A nanobody against lysozyme from Callosobruchus maculatus

The target is lysozyme from Callosobruchus maculatus, possibly one domain of it: MAAPDKTAFRALAVYVMIAMVMSQEADQKCLGCICEAVSGCDTSSKCEGDKCGPYRISPAYWADAGKPTVNGESPDGATAYTNCVSDKSCAGSAVKAYMAKYKKDCNGDGVIDCDDFILIHLFGGDACTEHKLPGAVESRYEKCMKG
The starting nanobody, which served as the first template: QVQLQESGGGLVQAGGSLRLSCAASERDDSIKAVGWFRQGPGKEREFAAAIYLEVGIAYYADSVKGRFTISRDNDKNTVYLQMNSLKPDDTAVYYCAANRRGINFSSFDEEVYDYWGQGTQVTVSS

In silico complex, binder last:
Amino acid sequence: MAAPDKTAFRALAVYVMIAMVMSQEADQKCLGCICEAVSGCDTSSKCEGDKCGPYRISPAYWADAGKPTVNGESPDGATAYTNCVSDKSCAGSAVKAYMAKYKKDCNGDGVIDCDDFILIHLFGGDACTEHKLPGAVESRYEKCMKG
Amino acid sequence: QVQLQESGGGLVQAGGSLRLSCAASERDDSIKAVGWFRQGPGKEREFAAAIYLEVGIAYYADSVKGRFTISRDNDKNTVYLQMNSLKPDDTAVYYCAANRRGINFSSFDEEVYDYWGQGTQVTVSS
């Protein structure tokens, strides 16, 4: 009931940050393997239908992720969606925000990790338990995660 | 349960225009996109146009691009398809469909749509 010791408080904060990196966040390797799986991380990428950029993000996905923008651009501007999803950093922020909002154990293995995040990425947070990765996407994803 | 109802179909001469409406039976904020699909005589159903409701971004099949315009009126839960410069090849039953889930699928794909209307016939005479 005394005020927390500064040493113990720092140790707890470090432990929480380490645990978040290990179990609950879409880390940099996961983001890299998601974009590799869906587009080969093609930085010159265009749209495949209505999904655009290296992460193949749809307008609904971008909106659900909170409409992140580049260079302080208004999220309501005519180019806001296109500019963000085409920029690898902004698109990665959208993926992170989307995953923070919808993360759950999609494959039923008791752990929330990148295997779940790629399912959420493709199928949304509501339906991710109902689907498997398409074969080509799965092959690229698994190869990337092993490397 | 959301129900979709198309209206505005009918008979029109080539070169003419029609405006189709797709009305939802109730407001459903989870609906992310509305698409129009069409099935001509002896053909498989094909994508015509779609709109993402929150952001207002629209997509069109190459065969209708420049002639059809999809739009929304969120206050009335209605999506419209304005069809100009109609050709006999545009003759089809036109269906509207709604995607309720925030899925990162293409709006061109029939499989992403959860609700479908009954269809409205458009006939373009020469």
Every structure and every outcome described here was computed by a structure prediction model, and none was measured in an assay. Residues are numbered sequentially along each chain.

The first round combined A33V/E54N/F108L. In the template, A33 in CDR1 had no steady contact with the target. E54 in CDR2 packed on the target's K67 and formed a salt bridge with it, and F108 in CDR3 packed on the target's G49. Computed A33V/E54N/F108L against the template came out strongly negative for binding, so the template stood. The model gave no reliable placement for the variant, so there are no new contacts to read. Asparagine is neutral, so losing the charge that paired with K67 may have contributed, but the three changes were not separated.

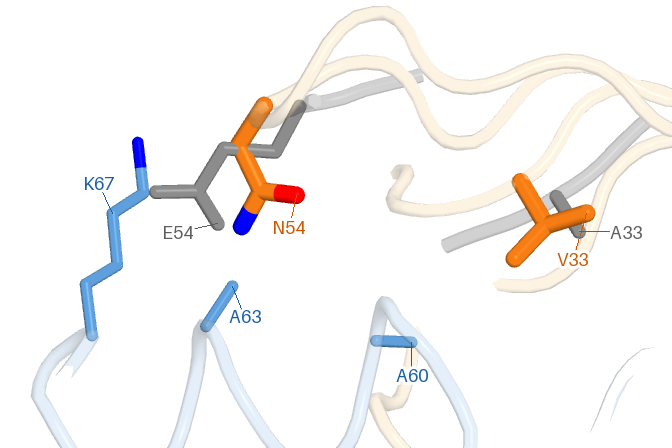
Close-up of E54N and A33V near target residues A60, A63 and K67, with the old side chains gray, the new ones orange and the target blue. In every panel, a dashed line is a polar contact in that particular model; the description keeps to bonds found in a majority of the models.

The next round took the same template and made S107A/F108L/E111D, all in CDR3. S107 bonded to the target's D50 through both its backbone and its side chain, F108 packed on G49, and E111 had no steady contact. S107A/F108L/E111D, when placed in the template, was predicted to shift binding favorably, by a clear margin, and all three changes were carried forward. A107 kept the backbone hydrogen bond to D50, L108 packed on both G49 and D50, and the binder's I103 now packed on the target's G124. One reading is that the serine's side-chain bond was dispensable while its backbone bond remained. F108L had also been part of the first round, so its effect seems to depend on its company.

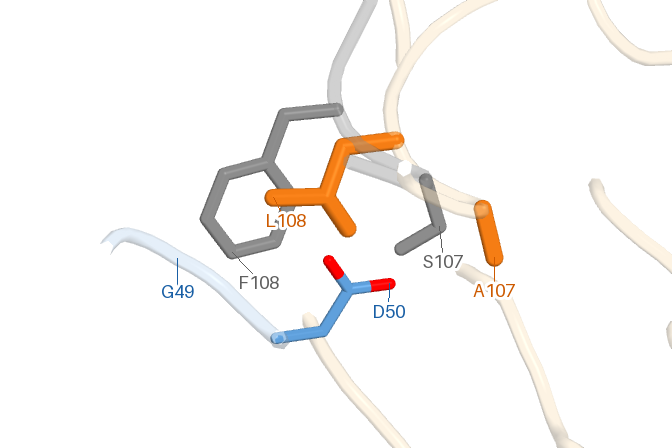
Close-up of F108L and S107A with target residues G49 and D50.

V112Y was then tested alone. V112 sits late in CDR3 and had no steady contact with the target. For entry V112Y, the predicted effect was favorable for binding, again by a clear margin, and the tyrosine joined the template. Y112 itself made only slight contact with the target's A60. The larger differences were elsewhere: the binder's K32 formed a salt bridge with the target's D64, and the backbones of G102 and N104 bonded to those of the target's G125 and F123. I103 lost its contacts with S58 and G124. The gain may therefore have been indirect, through a resettled loop, although the contacts do not prove it.

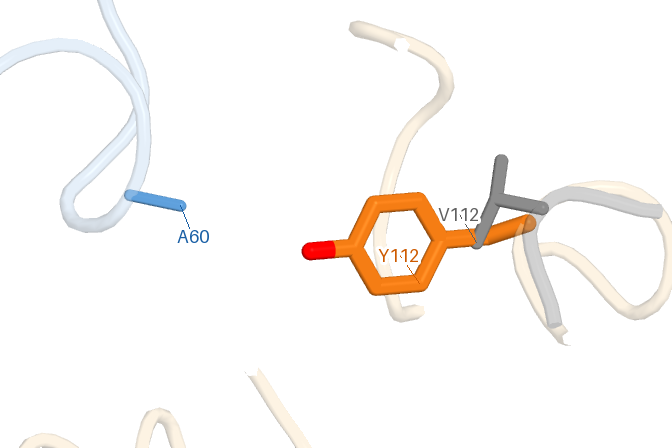
Close-up of V112Y with target residue A60.

The following round was E54D/R101W/N104Q/S106H. E54 still paired with K67, and R101 in CDR3 formed a salt bridge with the target's E130. N104 was deeply engaged: its backbone bonded to K51 and F123, its side chain bonded to Y98 and to the backbone of I120 and H121, and it packed on Y61, F123 and G124. S106 hydrogen-bonded to D50. Checked in silico, E54D/R101W/N104Q/S106H looked like a severe downgrade, and the template was kept. No trustworthy pose emerged. Tryptophan cannot replace arginine's charge, and glutamine is longer than asparagine, so either could have hurt, but the round cannot say which did.

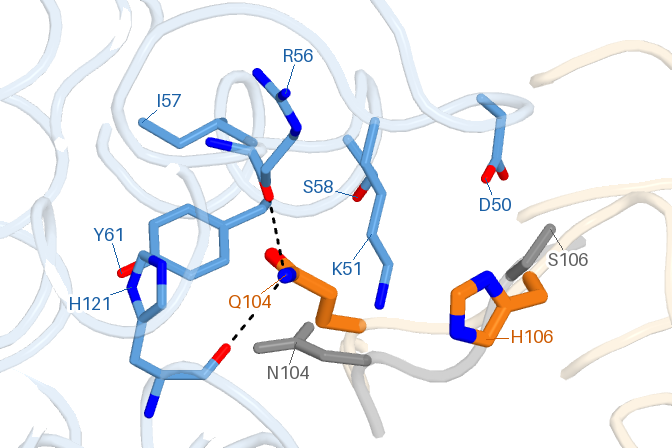
Close-up of N104Q and S106H with target residues D50, K51, R56, I57, S58, Y61 and H121.

S106R came next, on its own, replacing the small CDR3 serine that hydrogen-bonded to the target's D50. Relative to the template, the predicted affinity of this binder for the target was greatly lowered, and S106 stayed. The arginine packed on the target's K51, with its positive charge close to the lysine's, and the bond to D50 was gone. Repulsion between like charges, together with the lost bond, is a reasonable explanation.

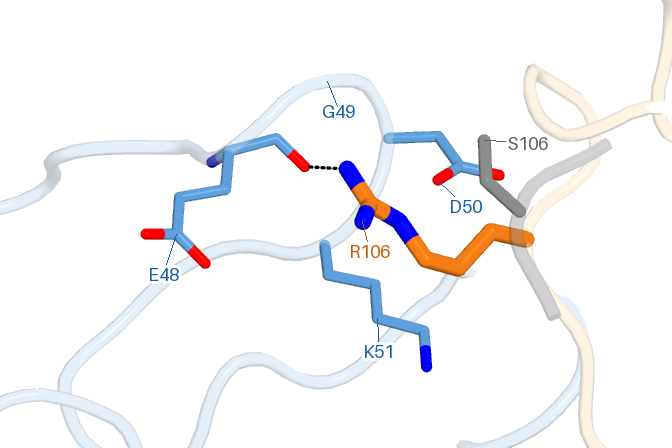
Close-up of S106R with target residues E48, G49, D50 and K51.

A107P was another single change. A107, brought in two improvements earlier, held D50 through its backbone. The variant's predicted target affinity was far lower than the template's, so A107 was retained. P107 packed on D50 but no longer hydrogen-bonded to it. Losses also appeared at a distance: Y59 no longer packed on P59, and the backbone bonds from G102 to G125 and from N104 to F123 disappeared. Proline stiffens the chain, which probably disturbed a loop that relies on its backbone for contact.

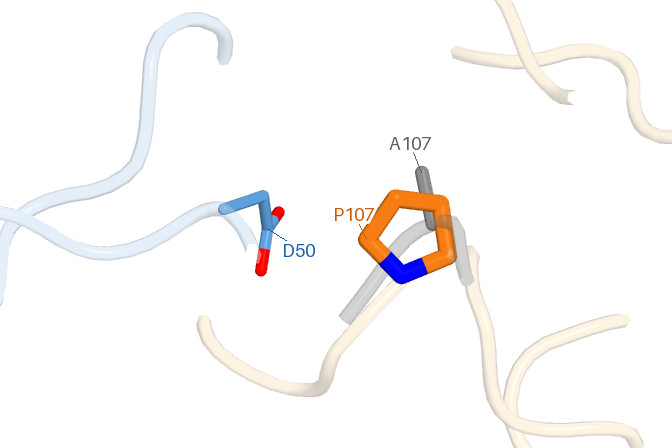
Close-up of A107P with target residue D50.

The next round, Y52R/Y59L/F105N, altered three aromatic residues. In CDR2, Y52 hydrogen-bonded to D50 and packed on D50, P59 and A60, while Y59 packed on D50 and P59. In CDR3, F105 packed on the target's F123 and H131. Computed against the template, Y52R/Y59L/F105N was strongly negative for binding, and nothing was carried forward. The model found no dependable pose. All three changes removed an aromatic ring from the interface, which is the likeliest common cause, though their shares are unknown.

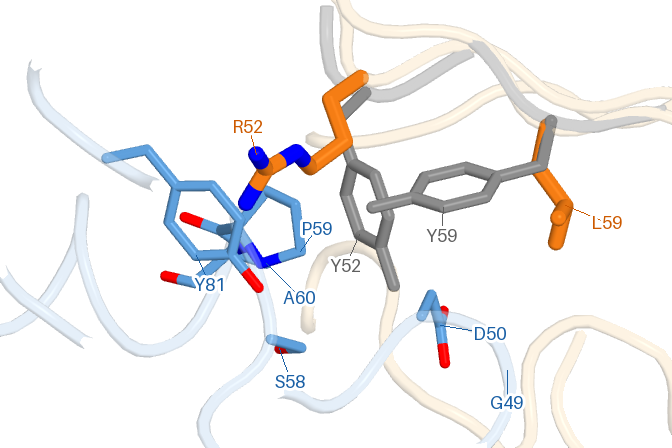
Close-up of Y52R and Y59L, laid onto the earlier design's pose, with target residues G49, D50, S58, P59, A60 and Y81.

Y52I/I57E/Y59V/A107P followed. Y52 and Y59 had the contacts just described, I57 in CDR2 packed on the target's P59 and Y81, and A107 made its backbone bond to D50. Y52I/I57E/Y59V/A107P, when placed in the template, was predicted to shift binding unfavorably and by a large amount, and the template was unchanged. Again there was no pose to interpret. A107P had already been very damaging alone, so it may account for much of this result; the round adds little certainty about the CDR2 changes.

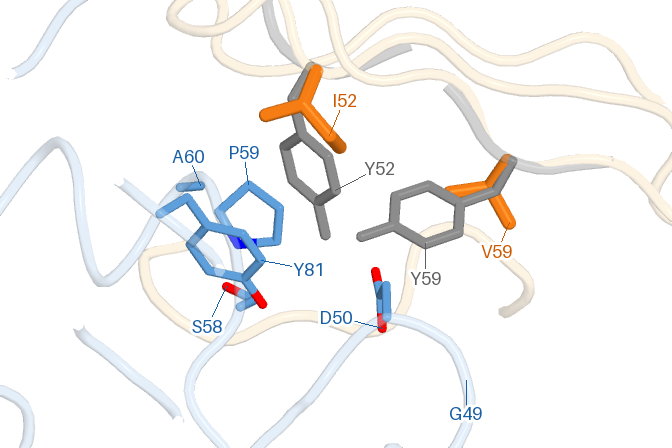
Close-up of Y52I and Y59V, laid onto the earlier design's pose, with target residues G49, D50, S58, P59, A60 and Y81.

The next round rewrote part of CDR3 with I103G/N104T/D111E/Y112V. I103 made only glancing contact with F123, G124, D126 and A127, and N104 had the broad set of contacts already listed. D111 had no steady contact, and Y112 just reached A60. For entry I103G/N104T/D111E/Y112V, the predicted effect was favorable for binding, by a clear margin, and all four changes entered the template. Positions 111 and 112 thus returned to their starting residues. G103 gained a backbone bond to Y98. T104 kept its backbone bond to K51, packed on Y61 and H121, and bonded to the backbone of H121 and L122. Other contacts were lost, including the backbone bond from G102 to G125, so the contacts alone do not explain the gain. Smaller residues at 103 and 104 may have let the loop fit more closely.

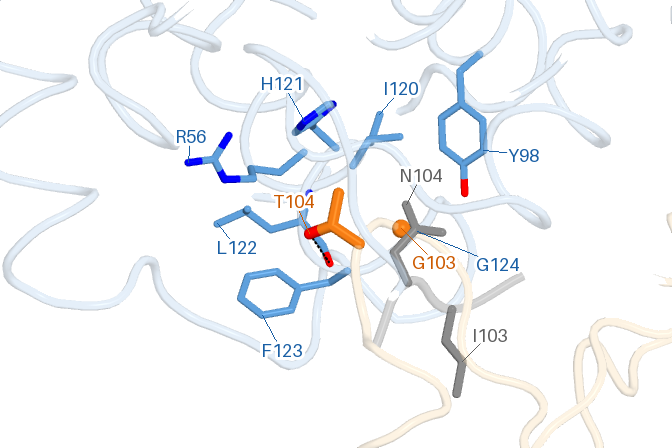
Close-up of N104T and I103G with target residues R56, Y98, I120, H121, L122, F123 and G124.

G103A/T104N/A107S then revisited the same loop, restoring the starting residues at 104 and 107. G103 and A107 contributed backbone bonds to Y98 and D50, and T104 had the contacts just described. Checked in silico, G103A/T104N/A107S looked like a clear downgrade, though not a collapse, and the template held. A103 packed on F123 but lost the bond to Y98. N104 gained side-chain bonds to S58 and to the backbone of R56, S58 and H121, while S107 kept only the backbone bond to D50. More bonds at 104 did not bring a better prediction; the lost glycine contact may be part of the reason.

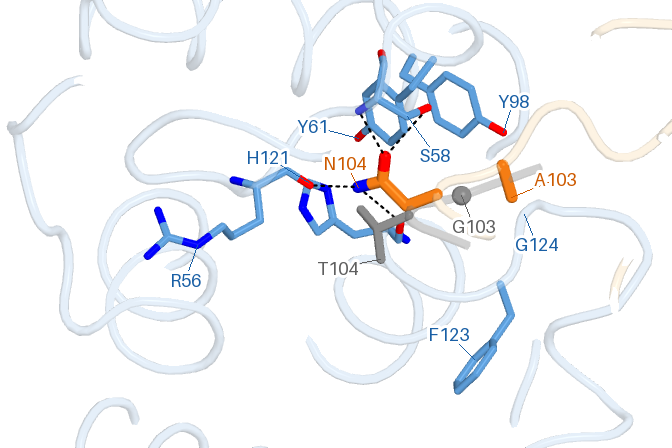
Close-up of T104N and G103A with target residues R56, S58, Y61, Y98, H121, F123 and G124.

Y52E/S106N/L108E was tried next. Y52 and S106 both hydrogen-bonded to D50, Y52 also packed on P59 and A60, and L108 packed on G49 and D50. Relative to the template, this variant's predicted affinity for the target was greatly lowered, and all three residues were kept. The model could not place it with confidence. The two glutamates put negative charge near the target's own D50, so repulsion is a plausible cause.

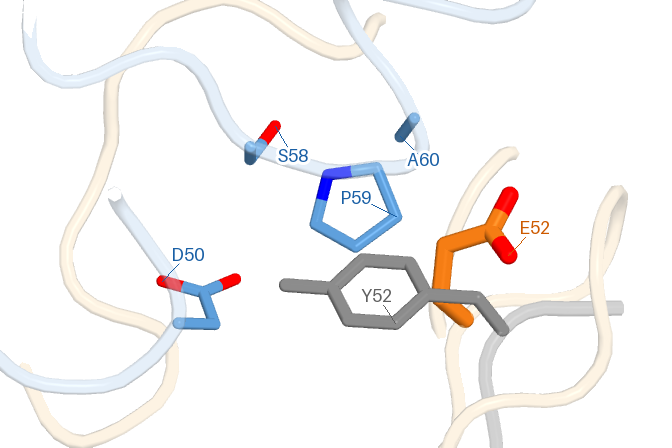
Close-up of Y52E with target residues D50, S58, P59 and A60.

The round after that was I57W/G102N/S106R/A107R. I57 packed on P59 and Y81, and G102 lightly touched Y98, L122, F123 and G124. S106 and A107 both bonded to D50, the latter through its backbone. The variant's predicted target affinity was far lower than the template's, and none of it was adopted. No reliable pose was returned. S106R had been very harmful alone on an earlier template, so it is a likely contributor; the other three remain untested singly.

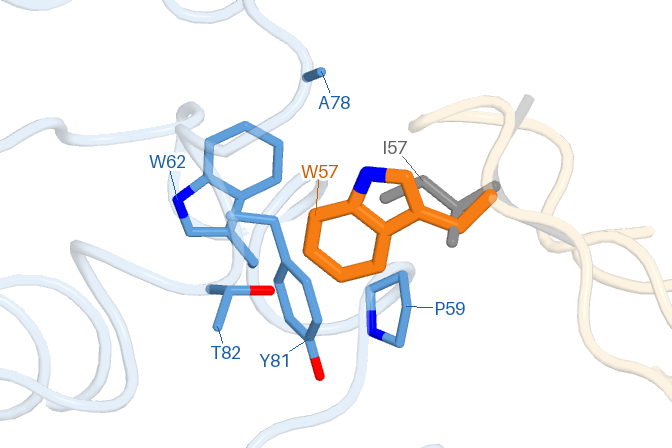
Close-up of I57W, laid onto the earlier design's pose, with target residues P59, W62, A78, Y81 and T82.

Y52F/T104I/F105P/S106V came next. Y52 and S106 hydrogen-bonded to D50, T104 bonded to K51, H121 and L122, and F105 packed on F123. Computed against the template, Y52F/T104I/F105P/S106V was strongly negative for binding, and the template did not change. The pose was again unreliable. Phenylalanine, isoleucine and valine all lack the hydroxyl of the residues they replaced, so lost polar contacts offer one explanation, but F105P also removed a ring.

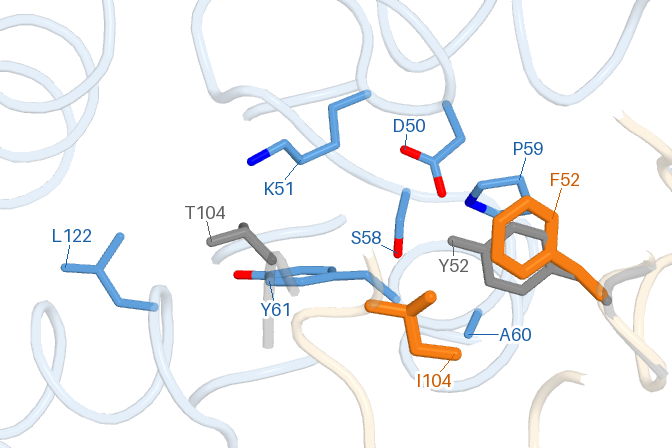
Close-up of T104I and Y52F, laid onto the earlier design's pose, with target residues D50, K51, S58, P59, A60, Y61 and L122.

V55P/G102S/G103A/F105Y followed. V55 in CDR2 packed on the target's W62, G102 made light contact, G103 held Y98 through its backbone, and F105 packed on F123. V55P/G102S/G103A/F105Y, when placed in the template, was predicted to shift binding unfavorably, by a clear but not extreme margin, and was set aside. Yet S102 bonded to Y61, D64 and Y98, A103 bonded to S58 and Y98, and both P55 and Y105 kept their packing. The contacts do not explain the drop.

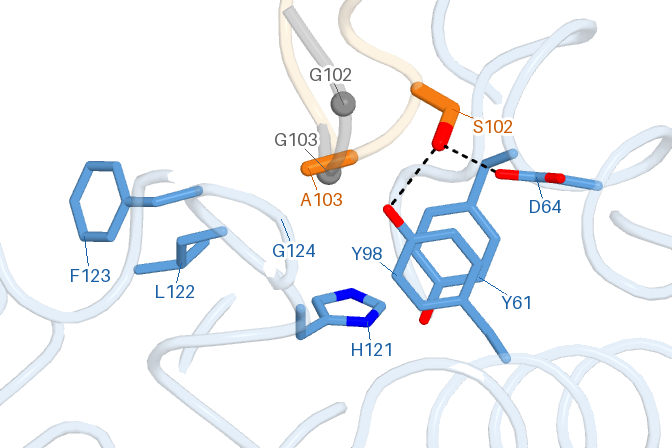
Close-up of G103A and G102S with target residues Y61, D64, Y98, H121, L122, F123 and G124.

Y52D was tested alone, at the tyrosine that bonded to D50 and packed on D50, P59 and A60. For entry Y52D, the predicted effect was heavily unfavorable for binding, and Y52 remained. No dependable pose was found. Aspartate loses the aromatic ring and brings a negative charge towards the target's D50, and either would be expected to hurt.

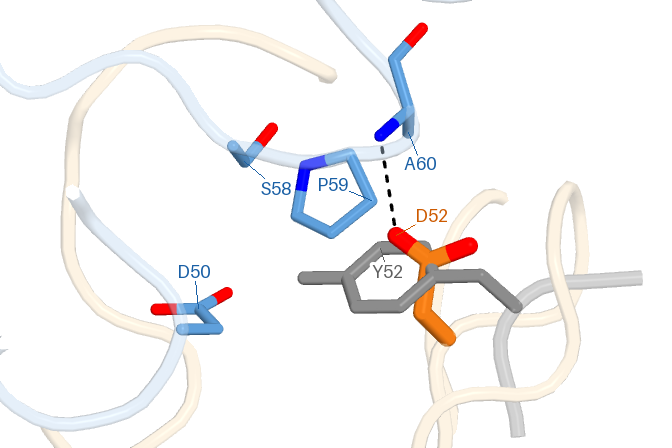
Close-up of Y52D with target residues D50, S58, P59 and A60.

Y52M/Y59K/G102S/G103Y was also tried. Y52 and Y59 packed against D50 and P59, G102 made light contact, and G103 bonded to Y98 through its backbone. Checked in silico, Y52M/Y59K/G102S/G103Y looked like a severe downgrade, and the template was kept. There was no trustworthy pose. Two aromatic rings were lost from CDR2, and a bulky one was added where glycine had sat, so several causes are possible.

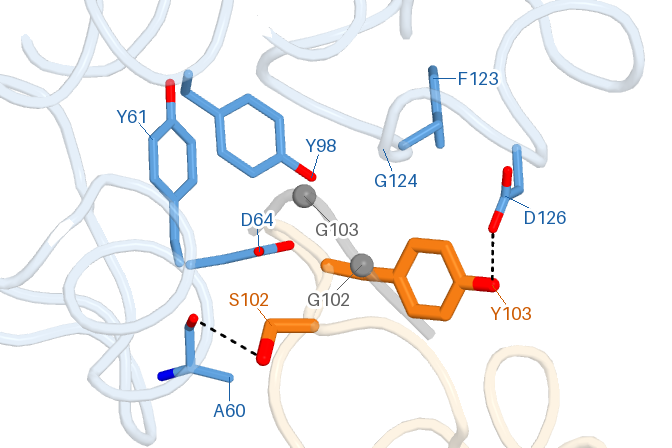
Close-up of G103Y and G102S with target residues A60, Y61, D64, Y98, F123, G124 and D126.

The best design overall was therefore the one from the I103G/N104T/D111E/Y112V round. It differs from the start by I103G/N104T/S107A/F108L, and its predicted binding was far better than the starting design's: QVQLQESGGGLVQAGGSLRLSCAASERDDSIKAVGWFRQGPGKEREFAAAIYLEVGIAYYADSVKGRFTISRDNDKNTVYLQMNSLKPDDTAVYYCAANRRGGTFSALDEEVYDYWGQGTQVTVSS

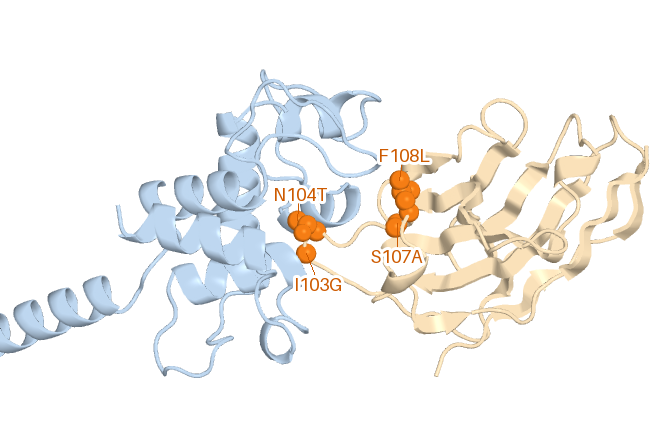
The whole final complex, with the target pale blue, the binder pale orange and the side chains that differ from the start shown as orange spheres.

Taken together, the predictions favor a binder that meets the target's D50 and P59 with aromatic and small polar residues. Y52 matters most clearly: every replacement fell far behind, and Y52D did so alone. The position appears to want an aromatic ring with a hydroxyl, although phenylalanine was tried only in company. Y59 and I57 support it by packing on P59, and no substitute there belonged to an improved design. S106 should stay small and able to hydrogen-bond to D50; arginine alone was very damaging. At 107, alanine suits the backbone bond to D50, while proline should be avoided.

At 103 and 104, glycine and threonine gave the best combination, with the credit shared. F105 is best left as an aromatic that packs on F123, and L108 as a modest hydrophobic residue beside G49 and D50. K32 and E54 offer charges that pair with the target's D64 and K67, and E54 was never replaced successfully, though never tested alone. The predictions argue against placing negative charge beside D50, positive charge beside K51, or stiff residues where the CDR3 backbone makes the contact. They also caution against counting bonds, since variants with richer contacts sometimes ranked lower.